The target is an Imm1 family immunity protein from Prauserella.

Target sequence: MVALDAWYDHDGPTRVTTAAELDAVLDTVAAMSGPTLVAFNAADDPASAGLLNVGLDAERGVGVVHHAGRGRGYFSLGEASNVDTMLYYYMGSDTEFPPQSEIPVADVRRAAHEYFVNGALPASVIRWQRDERSTV

Starting antibody Fv, numbered sequentially along each chain: VH: QVQLVQSGAEVKKPGASVKVSCKASGYRLRDYWIGWFRQAPGQGLEWIGDIHPLTRLRNYNEIFKGKATMTADTSTNTAYMELSSLRSEDTAVYYCSRGSIGGNRAYWGQGTLVTVSS VL: DIQMTQRPDSLSASVGDRVTMSCKSSQSLFSSRDGRNVLTWYQQKPGQPPKLLIYWASTRESGVPDRFSGSGSGTDFTFTISSLQPEDIATYYCQNTLYLPQTFGQGTKVEIK

A model of the two together, with the target as the first chain:
Amino acid sequence: MVALDAWYDHDGPTRVTTAAELDAVLDTVAAMSGPTLVAFNAADDPASAGLLNVGLDAERGVGVVHHAGRGRGYFSLGEASNVDTMLYYYMGSDTEFPPQSEIPVADVRRAAHEYFVNGALPASVIRWQRDERSTV
Amino acid sequence: QVQLVQSGAEVKKPGASVKVSCKASGYRLRDYWIGWFRQAPGQGLEWIGDIHPLTRLRNYNEIFKGKATMTADTSTNTAYMELSSLRSEDTAVYYCSRGSIGGNRAYWGQGTLVTVSS
Amino acid sequence: DIQMTQRPDSLSASVGDRVTMSCKSSQSLFSSRDGRNVLTWYQQKPGQPPKLLIYWASTRESGVPDRFSGSGSGTDFTFTISSLQPEDIATYYCQNTLYLPQTFGQGTKVEIK
């Protein structure tokens, strides 16, 4: 398990050191009005795990995941039926997520826990599409 | 005292590229969205896009997709915007600005004039 | 895209006059998430970047003189200078930041007679 910093408001970060603390952060974000993001990084070595951005829309039972590693980024890839861009709020602005990026909230939460456990791109529960504009 | 200082004016030929820098001081670039705007001579303001340096998420105005590329370097506290395949219509002053809650912009760079002429 | 329409395009007034201008959006700018009308007013003088005056339709930015005010809701917004000063010669812009793409009105140019 990797200690995380969670960023979802201007008072942050919120430190996450247990699975229960991770769920508390995800529950807090899910309770916010409308689709909303929280950003995670490894607290002690932020570059080691990449950045994981988790979006939750509790009303629709879906969310999104974005991972930004060394010059490469990935969006979650869900079912082909959604052809629209999706907006998730982060810290004063909405953020566009590409078509087909929404996945069931249960898979979003499992991906967040995999990232927490392994400190790496979560690959076992979700499929990924390349973020074609990720040049950090 | 938050400041955004942009790179100097550029003169380019059609087909070239230009990269404008925006160096932040007085705060951590990683904490806020940075937006890019343009204003052609005698014209109003256009939003190009926004980048969040911490999350590395980007929003582009559709008319600038494929034209503008926004990046950020948190280690040097500097944001960048590159324009490709320049045309004479791209002649404008380009601004960076820090976003805030509600999307308002209290802090602006001084502007960078990009002139595209043969 | 949300269109932002400002009126008038330009105006001339004397020092001390009350000046008003309007901004209309093609869709409501009320945010249920924020409980606010997400509409921003800027002042821009030649050769300078825009200066933030009013956000959330009616909240004055820190350090902005109280002769500047904003009002309105939904699709209809008004910006007022209660007593025009010589240094208020500028173009004034309203901006939508609730919906993407972010859009500006075409501006209202204010001149002194």
């Amino acid at each position: 398990m990797v200690a995380l910093d969670a960023w979802y408001d201007h008072d942050g970060p919120t430190r996450v050191t247990t699975a229960a603390e991770l769920d508390a952060v995800l529950d807090t974000v899910a309770a916010m009005s409308g689709p909303t993001l929280v950003a995670f990084n490894a607290a002690d070595d932020p570059a080691s795990a990449g950045l994981l951005n988790v979006g939750l829309d509790a009303e629709r039972g879906v969310g999104v995941v974005h991972h930004a590693g060394r010059g490469r980024g990935y969006f979650s890839l869900g079912e082909a039926s959604n052809v629209d861009t999706m907006l998730y709020y982060y810290m004063g602005s909405d953020t566009e997520f590409p078509p087909q990026s929404e996945i069931p909230v249960a898979d979003v939460r499992r991906a967040a826990h995999e990232y927490f456990v392994n400190g790496a791109l979560p690959a076992s529960v979700i499929r990924w599409q390349r973020d074609e504009r990720s040049t950090v | 005292q938050v400041q955004l200082v942009q790179s100097g004016a550029e003169v380019k030929k059609p087909g070239a590229s230009v990269k404008v820098s925006c160096k932040a001081s007085g705060y951590r670039l990683r904490d806020y969205w940075i937006g890019w705007f343009r204003q052609a001579p005698g014209q109003g303001l256009e939003w190009i896009g926004d980048i969040h340096p911490l999350t590395r998420l980007r929003n582009y105005n559709e008319i600038f997709k494929g034209k503008a590329t926004m990046t950020a370097d948190t280690s040097t506290n500097t944001a960048y915007m590159e324009l490709s395949s320049l045309r004479s219509e791209d002649t404008a002053v380009y601004y960076c600005s820090r976003g805030s809650i509600g999307g308002n912009r209290a802090y602006w760079g001084q502007g960078t004039l990009v002139t595209v002429s043969s | 895209d949300i269109q932002m329409t400002q009126r008038p395009d330009s105006l001339s007034a004397s020092v001390g006059d009350r000046v008003t201008m309007s901004c209309k959006s093609s869709q409501s700018l009320f945010s249920s998430r924020d409980g606010r009308n997400v509409l921003t007013w800027y002042q821009q003088k030649p050769g300078q970047p825009p200066k933030l005056l009013i956000y959330w339709a009616s909240t004055r930015e820190s350090g902005v003189p109280d002769r500047f005010s904003g009002s309105g809701s939904g699709t209809d917004f008004t910006f007022t200078i209660s007593s025009l000063q010589p240094e208020d010669i500028a173009t004034y812009y309203c901006q939508n930041t609730l919906y993407l793409p972010q859009t500006f009105g075409q501006g209202t140019k204010v001149e002194i007679k």

All structures and binding effects described here are computed, not measured.

## Round 1

Heavy-chain Leu54 rests against target Trp7, and light-chain Arg33 against target Tyr89. What happens with serine in place of both?

Predicted binding is far weaker, and the starting design remains the baseline. No reliable bound structure emerges. Serine may be too short to preserve those contacts, but the two mutations' effects cannot be separated.

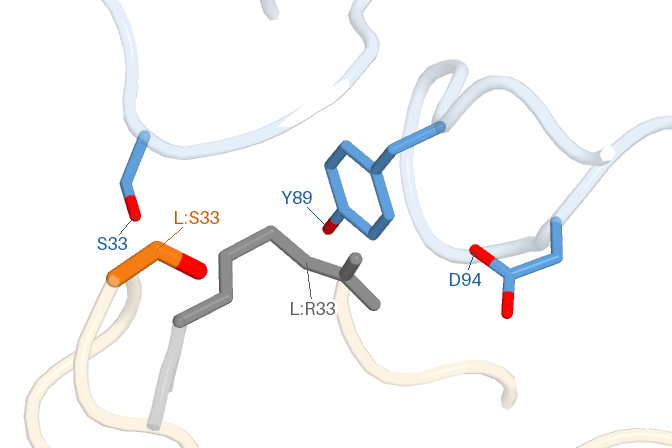
Serine (orange) in place of light-chain Arg33 (gray), with target Ser33, Tyr89 and Asp94 (blue). Only one of the repeated predictions is pictured each time, with dashes for its possible hydrogen bonds; a bond that most other predictions lack is treated as absent in the text.

## Round 2

Heavy-chain Thr55 touches target Asn53 and Tyr90, and its backbone hydrogen-bonds to that asparagine. How does leucine fare in its place?

This variant is expected to be a weaker binder and is dropped. Its placement on the target is uncertain, though one possibility is that the longer leucine does not fit.

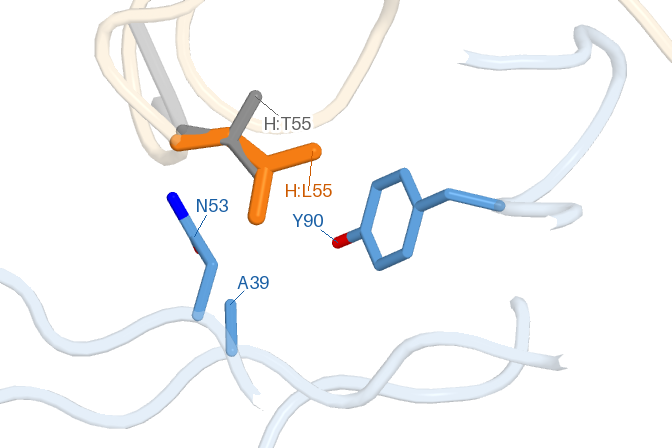
Leucine in place of heavy-chain Thr55, with target Ala39, Asn53 and Tyr90.

## Round 3

What does phenylalanine do in place of heavy-chain Leu54, which contacts target Trp7?

The predicted effect is positive, and the mutation joins the baseline. The ring keeps the contact with target Trp7 and also reaches target Ala39, Asn41 and Leu51. A larger side chain ending in a flat group may suit the surface beside the tryptophan.

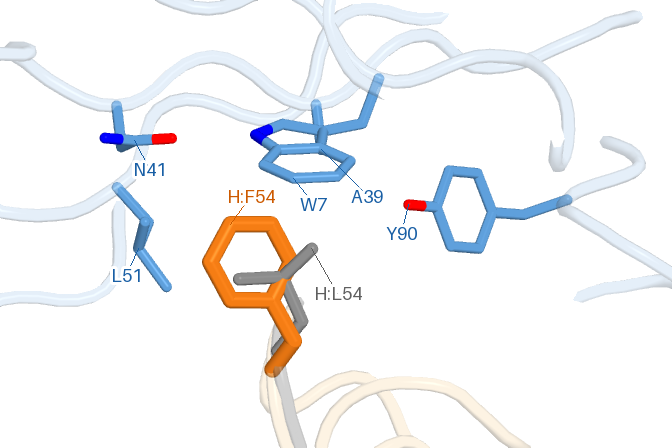
Phenylalanine in place of heavy-chain Leu54, with target Trp7, Ala39, Asn41 and Leu51.

## Round 4

Heavy-chain Arg56 lies against target Ala68 and hydrogen-bonds to the backbone of target Gly69. What follows from aspartate in its place?

The mutation is predicted to be damaging, so arginine stays. Aspartate loses both contacts and sits near target Asp131. Repulsion between the negative charges probably adds to the cost of the missing hydrogen bond.

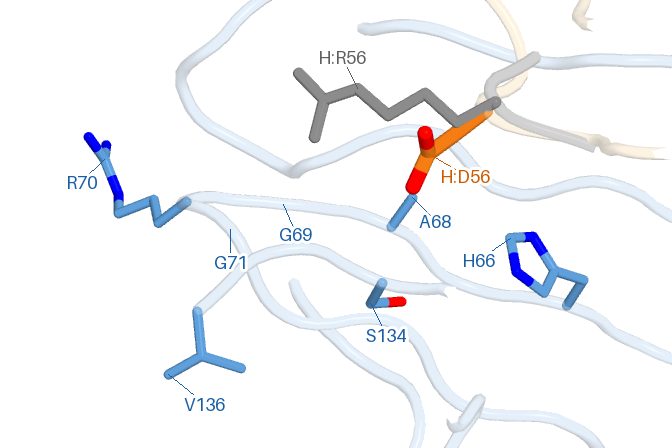
Aspartate in place of heavy-chain Arg56, with target His66, Ala68, Gly69 and Gly71.

## Round 5

Heavy-chain Arg30 only grazes target Trp7. What is the effect of tyrosine in its place?

Predicted binding is weaker, and the baseline stands. Tyrosine finds no lasting contact with the target. The arginine touches so little that contacts alone do not explain the decline.

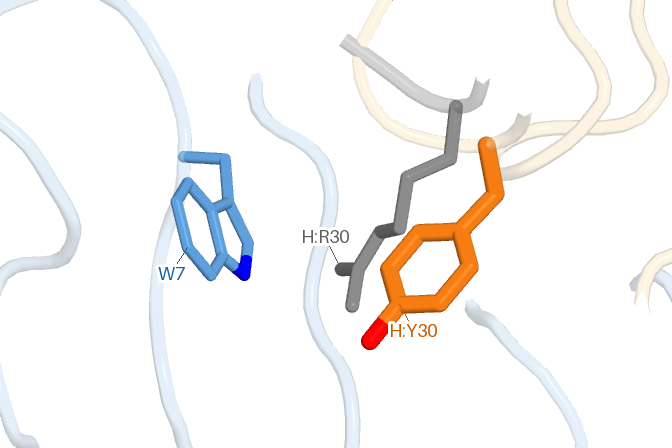
Tyrosine in place of heavy-chain Arg30, with target Trp7.

## Round 6

Heavy-chain Phe54 meets target Trp7, Ala39, Asn41 and Leu51. How does arginine in its place compare?

It is predicted to be tolerated, with little change, and the baseline keeps phenylalanine. Arginine touches only target Trp7, while heavy-chain Leu57 gains contact with target Phe75. Arginine's flat guanidinium group may stand in for the ring, suggesting that the other three contacts are not essential.

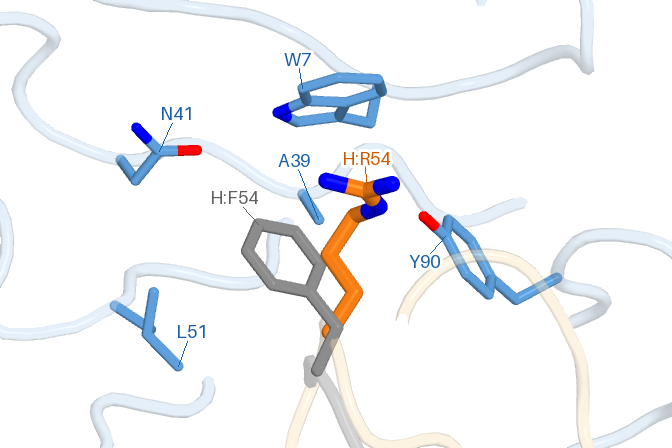
Arginine in place of heavy-chain Phe54, with target Trp7, Ala39, Asn41 and Leu51.

## Round 7

Heavy-chain Thr55 still sits against target Asn53 and Tyr90. In this baseline, light-chain Arg33 touches target Ser33 and Tyr89 and hydrogen-bonds to target Thr36 and the backbones of target Ser33 and Pro35. What happens with serine in place of both antibody residues?

The predicted effect is strongly negative, and neither mutation is kept. The complex cannot be modelled with confidence. Losing the arginine's hydrogen bonds is a plausible cause, although losing threonine's methyl group could contribute.

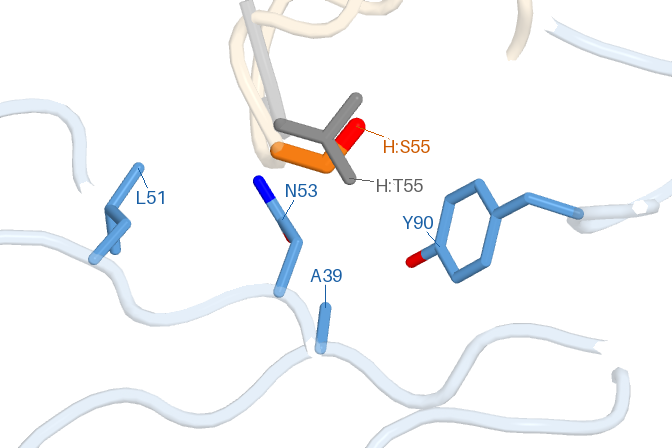
Serine in place of heavy-chain Thr55, with target Ala39, Leu51, Asn53 and Tyr90.

## Round 8

Heavy-chain Arg58 contacts target Arg133 and Ser134, while light-chain Arg33 bonds to target Ser33, Pro35 and Thr36. What comes of tyrosine in place of the former and isoleucine in place of the latter?

The result is expected to be a much weaker binder and is set aside. There is no dependable bound arrangement to inspect. Isoleucine's side chain cannot form hydrogen bonds, which may explain the loss, but the tyrosine's share is unknown.

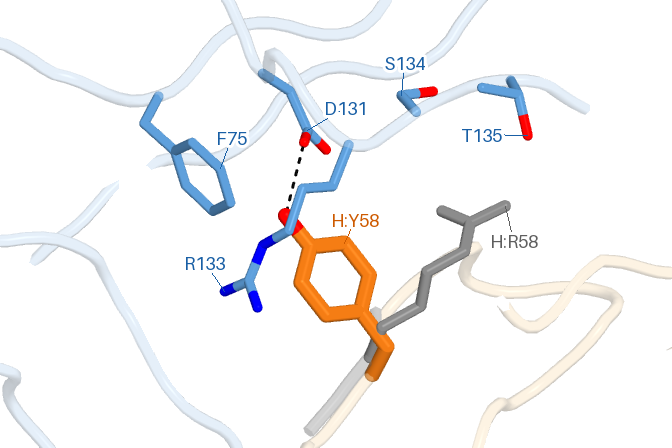
Tyrosine in place of heavy-chain Arg58, with target Arg133, Ser134 and Thr135.

## Round 9

What about lysine in place of light-chain Arg33, which bonds to target Ser33, Pro35 and Thr36 and leans on target Tyr89?

Predicted binding is far weaker, so arginine remains. Lysine keeps the interactions with target Ser33 and Tyr89 but loses the other two hydrogen bonds; elsewhere, heavy-chain Tyr32 gains contact with target His10. Positive charge alone seems insufficient. The site probably needs arginine's ability to donate several hydrogen bonds at once, which would also fit rounds 1, 7 and 8.

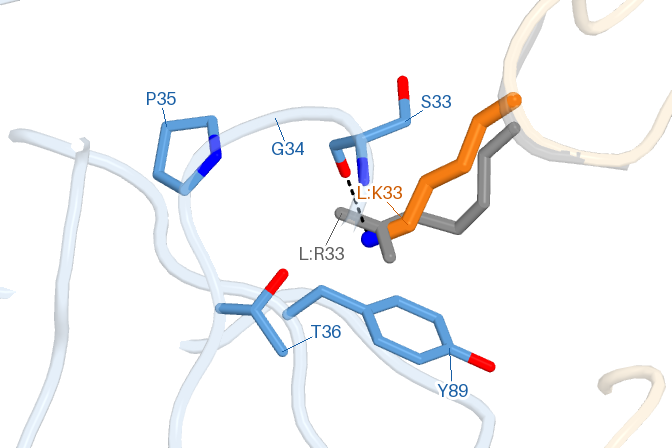
Lysine in place of light-chain Arg33, with target Ser33, Pro35, Thr36 and Tyr89.

## Round 10

Light-chain Ser32 brushes target Ser33. What does aspartate in its place do?

Predicted binding is essentially unchanged, and serine stays in the baseline. Aspartate makes the same faint contact, so this position probably contributes little.

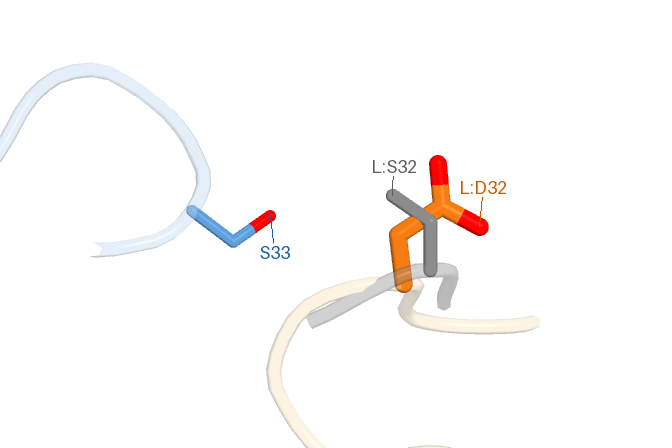
Aspartate in place of light-chain Ser32, with target Ser33.

## Round 11

Light-chain Leu100 sits against target Asp94 in the baseline. How does phenylalanine fare in its place?

The mutation is predicted to be advantageous and is carried forward. Phenylalanine spans target Leu87, Asp94 and Glu96. Its broader ring probably covers more surface, including the nonpolar leucine.

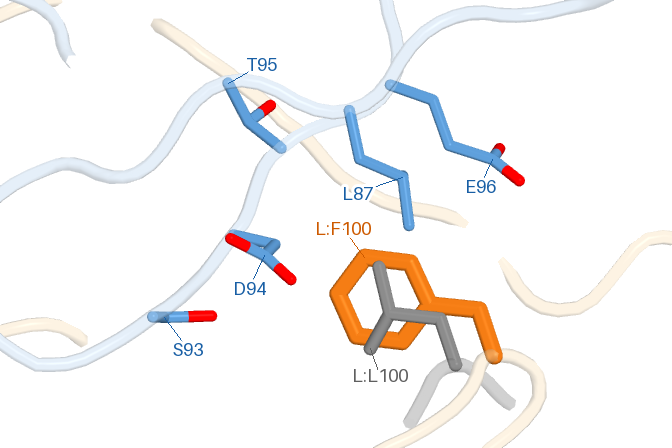
Phenylalanine in place of light-chain Leu100, with target Leu87, Asp94 and Glu96.

## Round 12

Light-chain Asp34 and Tyr99 have no consistent contact with the target. What happens with phenylalanine in place of Asp34 and histidine in place of Tyr99?

Predicted binding is stronger, and both enter the baseline. Light-chain Phe34 meets target Tyr89, the histidine finds no regular partner, and heavy-chain Arg58 loses contact with target Arg133. The new aromatic pairing is a plausible reason, but neither mutation is tested alone.

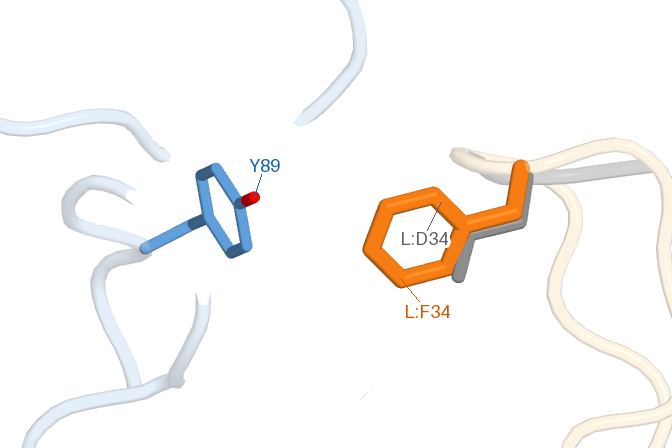
Phenylalanine in place of light-chain Asp34, with target Tyr89.

## Round 13

Heavy-chain Thr55 contacts target Asn53 and Tyr90, whereas heavy-chain Gly99 has no stable contact. What results from valine in place of Thr55 and lysine in place of Gly99?

This design is expected to be a stronger binder and becomes the baseline. Valine preserves threonine's contacts, including the backbone hydrogen bond, and adds target Leu51. Lysine touches and hydrogen-bonds to target Ser93.

Other heavy-chain contacts shift too. Arg56 gains a hydrogen bond to the backbone of target Gly71, Asn59 gains one to target Thr95, Leu57 trades target Asn53 for Phe75, and Phe54 loses target Ala39 and Asn41. Valine may offer a less polar fit of the same shape, and lysine useful reach, but their contributions are not isolated.

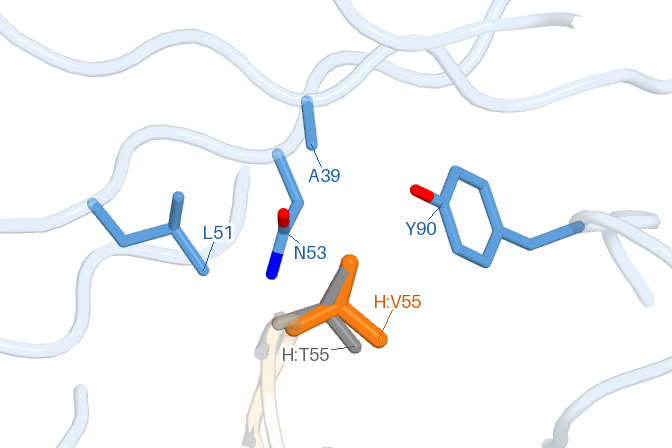
Valine in place of heavy-chain Thr55, with target Ala39, Leu51, Asn53 and Tyr90.

## Round 14

Heavy-chain Phe54 now touches target Trp7 and Leu51, and heavy-chain Lys99 bonds to target Ser93. What about tyrosine in place of Phe54 and asparagine in place of Lys99?

The predicted effect is negative, and neither is adopted. Tyrosine hydrogen-bonds to target Asn41 and retains target Leu51 but leaves target Trp7. Asparagine bonds to the backbone of target Gly92 instead of to Ser93. Heavy-chain Arg56 and Ile101 lose hydrogen bonds to target Gly71 and Tyr89, respectively, and light-chain Arg33 loses contact with target Gly34. The new bonds apparently fail to offset these losses, and either mutation could be responsible.

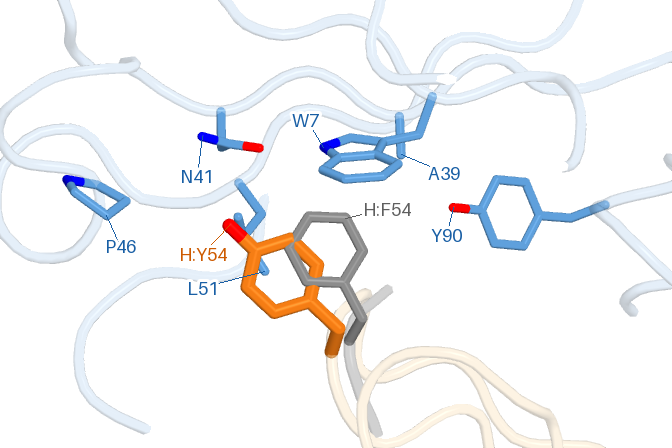
Tyrosine in place of heavy-chain Phe54, with target Trp7, Asn41 and Leu51.

## What the predictions favor

The best design comes from round 13, and its predicted binding is far stronger than the starting design's. It carries heavy-chain Phe54, Val55 and Lys99 with light-chain Phe34, His99 and Phe100.

Final sequence: VH: QVQLVQSGAEVKKPGASVKVSCKASGYRLRDYWIGWFRQAPGQGLEWIGDIHPFVRLRNYNEIFKGKATMTADTSTNTAYMELSSLRSEDTAVYYCSRKSIGGNRAYWGQGTLVTVSS VL: DIQMTQRPDSLSASVGDRVTMSCKSSQSLFSSRFGRNVLTWYQQKPGQPPKLLIYWASTRESGVPDRFSGSGSGTDFTFTISSLQPEDIATYYCQNTLHFPQTFGQGTKVEIK

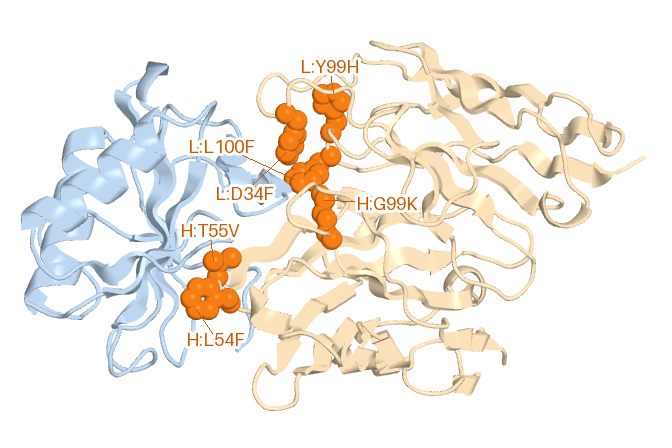
The whole final complex, with the target pale blue, the antibody pale orange and the mutated side chains as orange spheres.

The predictions favor arginine at light-chain 33 and heavy-chain 56, where it hydrogen-bonds to the target's backbone. They also favor a large, flat-ended side chain at heavy-chain 54 against target Trp7, and phenylalanine at light-chain 100 beside target Leu87. Paired mutations lend less direct support to an aromatic ring at light-chain 34, compact valine at heavy-chain 55 and lysine at heavy-chain 99. Heavy-chain Trp33, His52, Leu57, Asn59 and Ile101 also line the modelled interface, though no round varies them.

Above all, the predictions argue against replacing light-chain Arg33, even with lysine. In the heavy chain, they disfavor aspartate at 56, leucine at 55, tyrosine at 30, and tyrosine at 54 combined with asparagine at 99.